Substitutions in a minibinder against a 3-oxoacyl-ACP synthase

The target is 3-oxoacyl-ACP synthase from Flammeovirga: MKDLFITDSIHLSNNKITYRGEDAHFEAEDLKQFLKKVYKSLELSYSKFFKMDLMSKAGVLATEFLVRNNNLIEKYNDDEVGLVFVNKSASLDTDQQHHDTIKEASAYFPSPSIFVYTLPNIVMGEVCIKHKWNGEQQFFIQDTMDLPFLYENVVQTFQSTSTKACIFGWVDCFESQLNVKLVLVEKGSENDTPFALKQLESIF

The starting minibinder, our first baseline, is: GEEELVIFVLAFMRDEDGNLRYFLIVLRDGEYRAAELTAEELEYYRELRRKGDYSRINELFDELREAQQ

The two are predicted to dock like this:
């Protein structure tokens, strides 16, 4: 789709943020301390953050970089920002309030009643609650990103829903290994990176 | 406070046999609930999203939950 562009991107990994071509390193003893330091560096005032599991904390923080630096709240209505998150693991790190339920979900995909507590869904919920978004949200469980398939799904959200911007990418935290890599997709100009399979393959 | 936030999430996964399964997850009244969709129900949900008919999506979800109990 030729009018869609990647207008921003963010990568959070252990003790490190890569944003707009620059790396910021944080001295931290563990992921919880790292994410708390990132929270403070953004000067956030959102007390609910401290009750979140590690993956939700990371997703909210990564999204915040994209929201604040692209003025997403002012640019778009509540149903115009969509999310498409991809994750390999259904359950995450031991610092989770729903640890037992999430741990069982990671072993298999259980009935719908247990499925709601998978960590990818919880991350999207926390992001949407914070920003009051009710646009199109999708998550996919995949061993590796199936970029042709995912590309078509993101394009479909712009064509088939009220979506005018989409935050798309990989959100994973397993055995204290954090990998959150998100791109912001929206209409743009030829000065922006095209939202196209070739560019996605170089990013992911 | 303000209008209650209702969040609709589509979840996609493949089962052991490689068949694609679809779930509609709804955050409503502070609680997450899920229902499985057939391919036909997924297309209906997408049509309702295109129309912005969120009230009918809530009704569809409640009907699916009742049927799957």
């Amino acid at each position: 789709m030729k009018d869609l562009f990647i207008t921003d991107s963010i990568h959070l990994s252990n003790n490190k943020i890569t944003y707009r071509g620059e790396d910021a390193h944080f001295e931290a003893e563990d992921l919880k301390q790292f994410l708390k330091k990132v929270y403070k560096s953004l000067e956030l005032s959102y007390s609910k953050f401290f009750k979140m599991d590690l993956m939700s904390k990371a997703g909210v923080l990564a999204t915040e970089f994209l929201v604040r630096n692209n003025n997403l709240i002012e640019k778009y209505n509540d149903d115009e920002v969509g999310l498409v998150f991809v994750n390999k693991s259904a359950s995450l790190d031991t610092d989770q309030q729903h640890h037992d339920t999430i741990k069982e979900a990671s072993a298999y995909f259980p009935s719908p009643s247990i499925f709601v507590y998978t960590l990818p869904n919880i991350v999207m919920g926390e992001v949407c609650i914070k920003h009051k978004w009710n646009g199109e949200q999708q998550f996919f469980i995949q061993d590796t990103m199936d970029l042709p398939f995912l590309y078509e799904n993101v394009v479909q959200t712009f064509q088939s829903t009220s979506t005018k911007a989409c935050i798309f990418g990989w959100v994973d935290c397993f055995e204290s290994q954090l990998n959150v890599k998100l791109v912001l997709v929206e209409k743009g100009s030829e000065n922006d990176t095209p939202f196209a399979l070739k560019q996605l393959e170089s990013i992911f | 406070g303000e209008e209650e936030l209702v969040i609709f999430v589509l979840a996609f996964m493949r089962d052991e046999d490689g068949n694609l399964r679809y779930f509609l997850i709804v955050l409503r009244d502070g609680e997450y609930r899920a229902a499985e969709l057939t391919a036909e129900e997924l297309e209906y949900y997408r049509e309702l999203r295109r129309k912005g008919d969120y009230s009918r999506i809530n009704e569809l979800f409640d009907e699916l939950r009742e049927a799957q109990q």

All structures and binding changes here are computed predictions, not laboratory measurements.

In our computational screen, V9I is predicted to strengthen binding. On the binder's first strand, V9 packs against target Q137 and F139. Isoleucine keeps Q137 and trades F139 for the helix residue M124, so its extra carbon probably helps bridge the target's strand and helix. This design becomes the baseline.

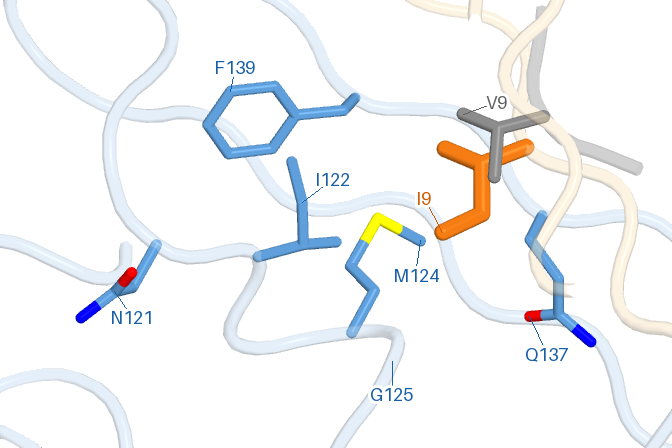
V9I near target M124, Q137 and F139, with the old side chain gray, the new one orange and target residues blue. These views use one predicted model apiece and draw its polar contacts as dashes; only those that persist from model to model count as bonds in the text.

For F23V, predicted binding moves neither up nor down. On the second strand, F23 rests on target F115, whereas the smaller valine only grazes P112. Binder A11 gains contact with target F139, which may offset the loss. The baseline stays.

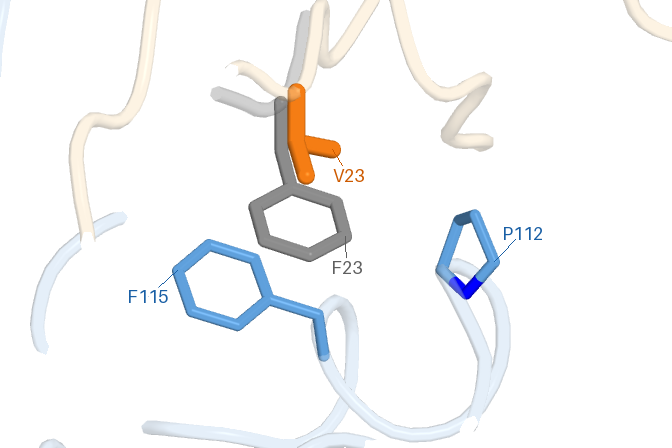
F23V near target P112 and F115.

Once A11V is in the sequence, affinity is expected to be higher. The first-strand alanine hardly reaches target F139, while valine packs against both F139 and I141. A branched, nonpolar side chain suits a strand and plausibly fills this hydrophobic patch better. A11V joins the baseline.

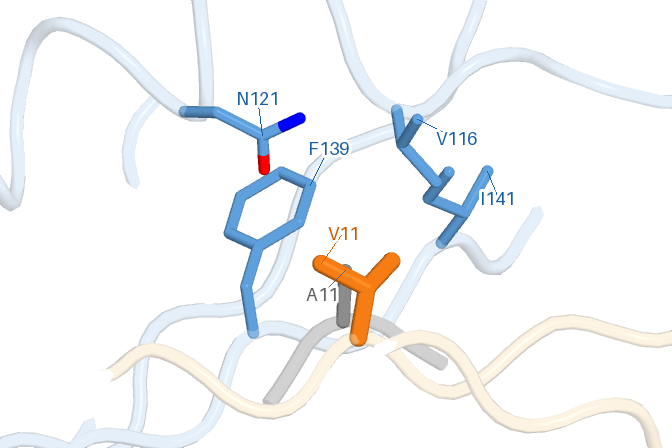
A11V near target F139 and I141.

Modelled binding holds with V11A and R49K together. Alanine gives up target F139 and I141 for F115. On the binder's first helix, R49 hydrogen-bonds to the backbone of target N134 and G135 and forms a salt bridge with E136, but lysine keeps only the G135 bond. New packing by binder F23 and Y32 may compensate. Neither substitution is kept.

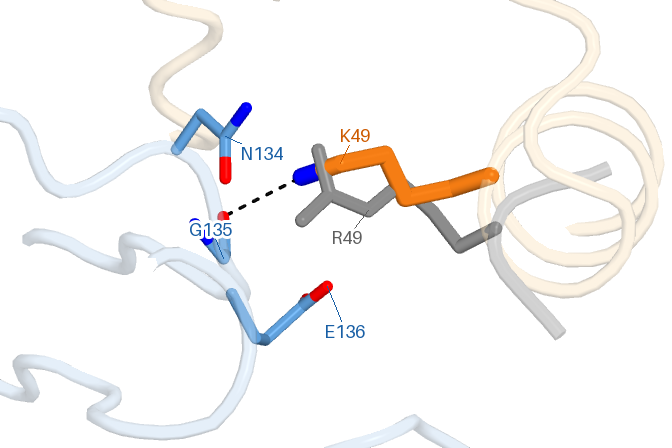
R49K near target N134, G135 and E136.

The pair I7T and Y32L is predicted to weaken binding sharply. First-strand I7 packs on target C128 and I129, a nonpolar surface that the smaller, polar threonine leaves. On the third strand, leucine settles on target I122 in place of tyrosine's broader, light contacts, and the binder shifts. Either substitution could be responsible, and both are dropped.

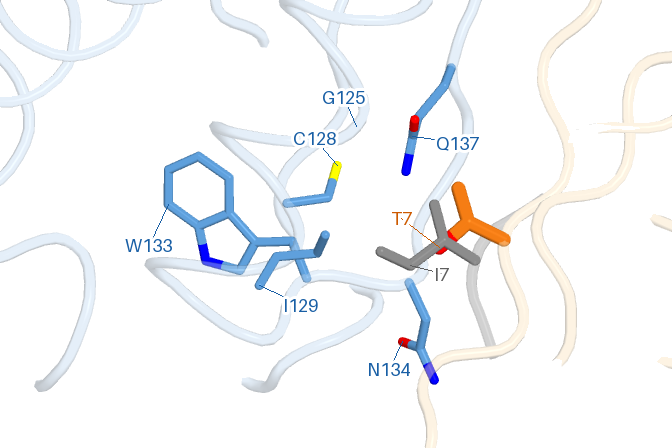
I7T near target C128, I129, W133, N134 and Q137.

M13R leaves computed binding about level. Both side chains pack against target I141 from the first strand, so arginine's hydrocarbon stem can apparently stand in for methionine. The baseline keeps M13.

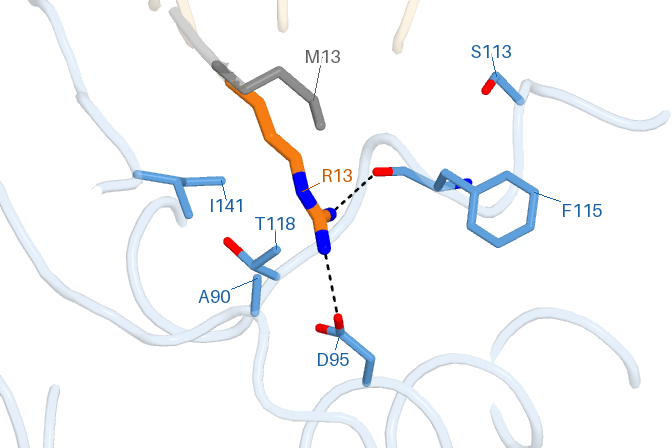
M13R near target F115, T118 and I141.

With F8W and I9Y in place, affinity is expected to be lower. Tryptophan, like phenylalanine, makes only glancing contact, and tyrosine packs on the same target M124 and Q137 as isoleucine. The binder moves, however, and R49 loses its salt bridge to target E136. The added bulk may be hard to accommodate on the first strand, and the pair is set aside.

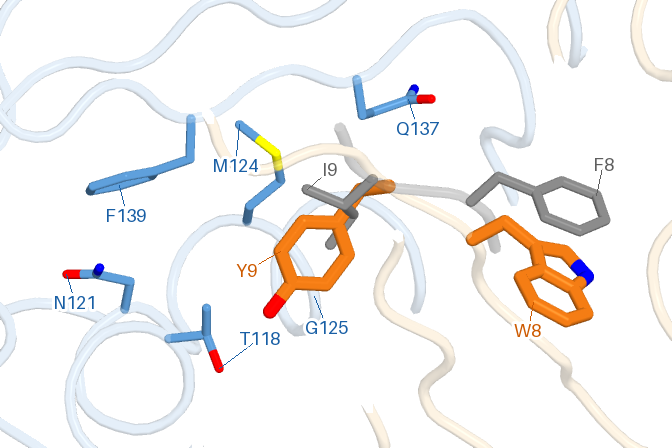
F8W and I9Y near target M124, Q137 and F139.

Predicted binding improves with L5M and R49K. In a binder loop, L5 packs on target I129 and K132, while the longer, flexible methionine lies along K132, W133 and N134. K49 keeps both backbone hydrogen bonds but lacks the salt bridge. The binder resettles, bringing its V11 and I25 onto target F115 and its I7 onto G125. Neither substitution is tested alone, so they share the credit and enter the baseline together.

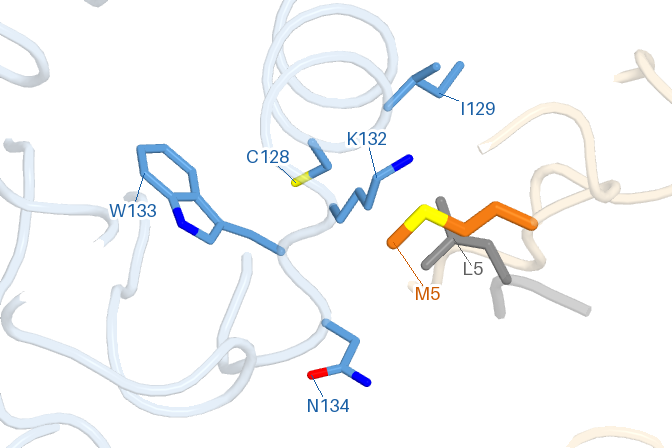
L5M near target I129, K132, W133 and N134.

Our screen predicts that F12M with R21V weakens binding. M12 retains the backbone hydrogen bonds to target F139 and I141 and the packing on F140, but loses the ring's contact with Q138. On the second strand, V21 reaches target P112 where arginine had no lasting partner. Losing the broad aromatic face may outweigh that gain, though the two effects cannot be separated. The baseline stands.

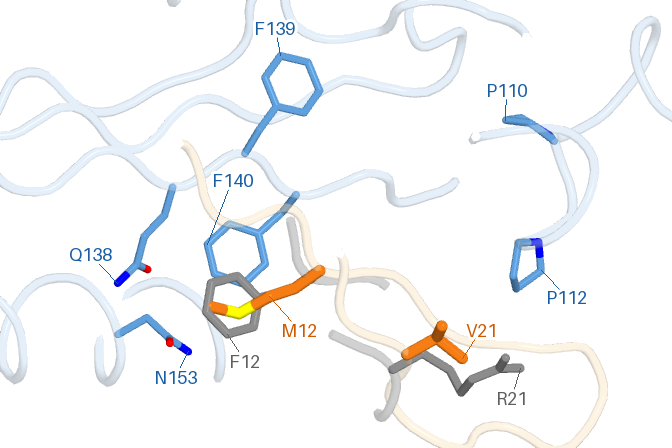
F12M and R21V near target P112, Q138 and F140.

For R21E with R46S, the prediction shows no clear movement. Position 21 has no stable target contact with either charge. On the first helix, R46 only brushes target Q138 and N153, and serine falls short of both. Binder Y32 also loses its hydrogen bond to the backbone of target I122. The pair is not adopted.

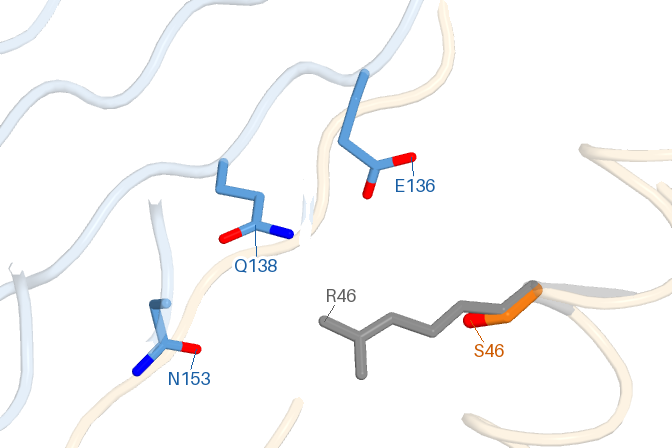
R46S near target Q138 and N153.

Once L10H is introduced, affinity is expected to be much lower. Histidine preserves the first strand's backbone pairing with target Q137 and F139 and even adds hydrogen bonds to E136 and Q138. Meanwhile, binder F12 loses target Q138 and binder I25 loses F115. New polar bonds may not repay the cost of shedding water and disturbing that packing, so L10 stays.

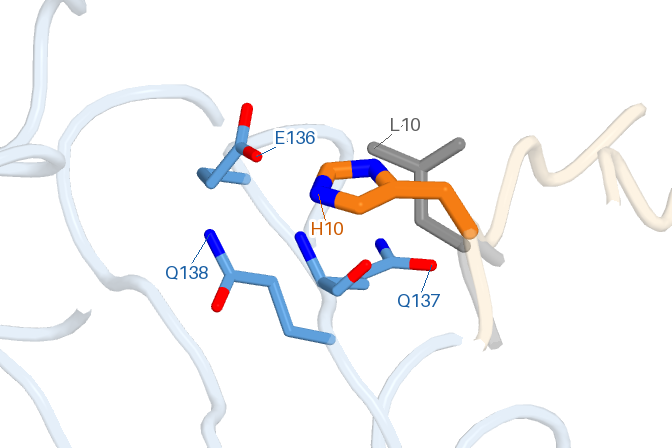
L10H near target E136, Q137 and Q138.

Modelled binding worsens with Y32N. In the baseline, tyrosine packs on target I122 and G125 and hydrogen-bonds to the I122 backbone. The shorter asparagine rests on Y117 instead, the binder shifts, and its V11 and I25 come off target F115. This suggests that the tyrosine helps hold the sheet in position, and it is retained.

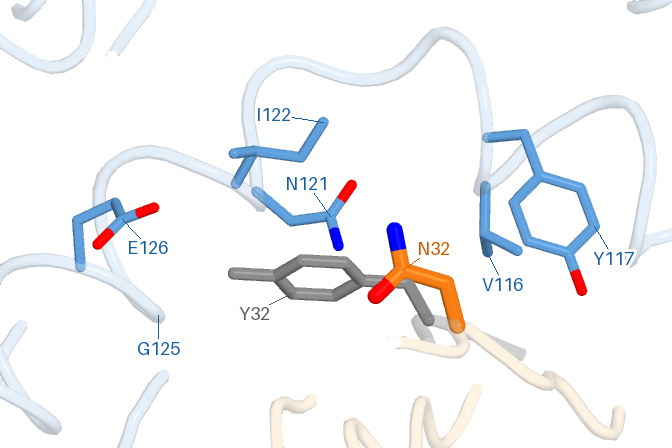
Y32N near target Y117, I122 and G125.

R46S on its own is predicted to weaken binding. Serine again has no lasting target contact, binder Y32 loses its hydrogen bond, and binder V11 loses target F139. The contacts do not clearly explain why the same substitution was tolerated alongside R21E. The baseline keeps R46.

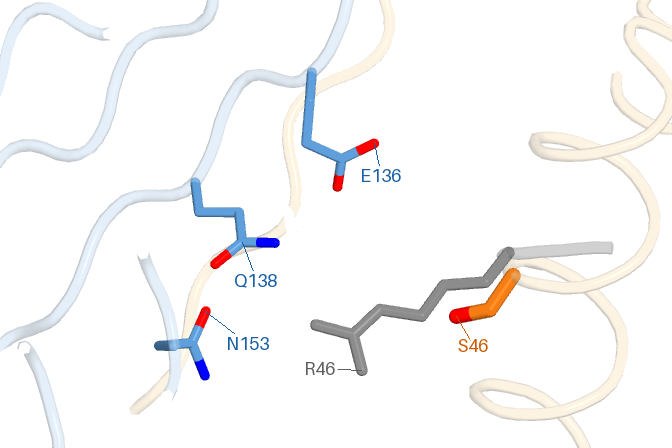
R46S near target E136, Q138 and N153.

For R46I, computed binding trends downward. The nonpolar isoleucine finds no steady partner on the target, Y32's hydrogen bond disappears, and binder I25 leaves target F115. Arginine may support the interface indirectly, since its own contacts are so light. The substitution is discarded.

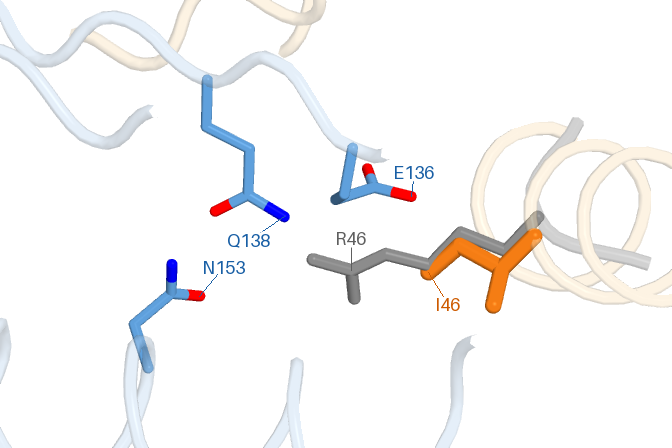
R46I near target E136, Q138 and N153.

With R33M in the sequence, affinity is expected to fall steeply. This third-strand arginine only skims target V116, and methionine makes no stable contact. The binder shifts, weakening the contacts of its I9, V11 and Y32. So small a local change does not account for the drop, although R33 might help shape the binder's sheet. R33 remains.

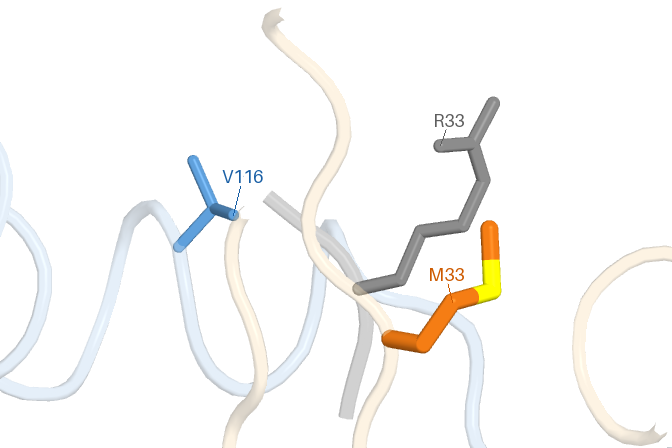
R33M near target V116.

Predicted binding worsens greatly with A35M and R46T. Third-strand A35 lightly touches target P112, and neither new side chain holds a target contact. The binder moves, its I7 leaving target G125 and its V11 leaving F115. Added bulk at 35 or the missing arginine could be the cause, and neither substitution is carried forward.

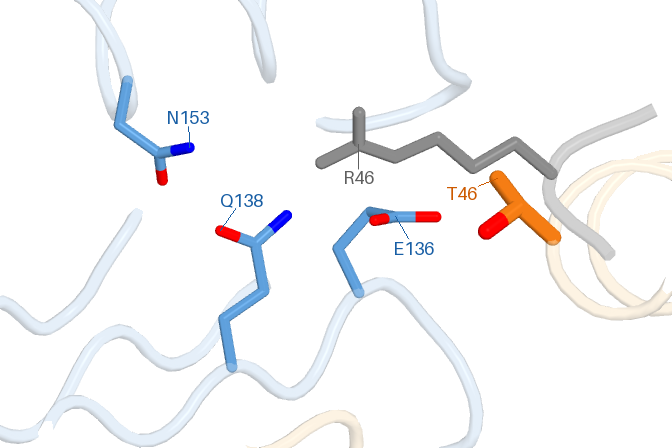
R46T near target E136, Q138 and N153.

The best design carries L5M, V9I, A11V and R49K, and is predicted to bind far better than the starting one: GEEEMVIFILVFMRDEDGNLRYFLIVLRDGEYRAAELTAEELEYYRELKRKGDYSRINELFDELREAQQ

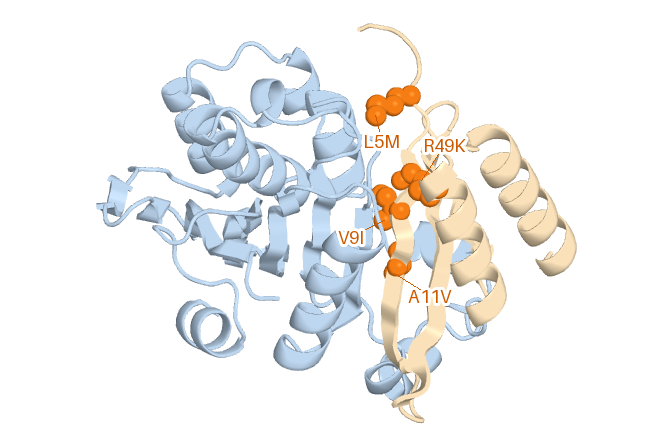
The final complex, with the target pale blue, the binder pale orange and side chains that differ from the start as orange spheres.

Against this target, the predictions favor a binder strand whose residues 10 and 12 pair through their backbones with target Q137, F139 and I141. Moderate, branched hydrophobic side chains suit this strand: I7 against target G125, C128 and I129, I9 against I122, M124 and Q137, and V11 against F115, F139 and I141. They also favor keeping leucine at 10, phenylalanine at 12 over target Q138 and F140, and tyrosine at 32 for its packing and hydrogen bond at target I122. M5 and K49 are favored as a pair beside the target's K132 to G135 loop, while positions 13 and 23 appear more forgiving.

The predictions argue against histidine at 10, a short polar residue at 32, and replacing R33 or, in most designs, R46, despite their faint contacts. With less certainty, because these were tried only in pairs, they also discourage a polar residue at 7 and added bulk at 8, 9 or 35.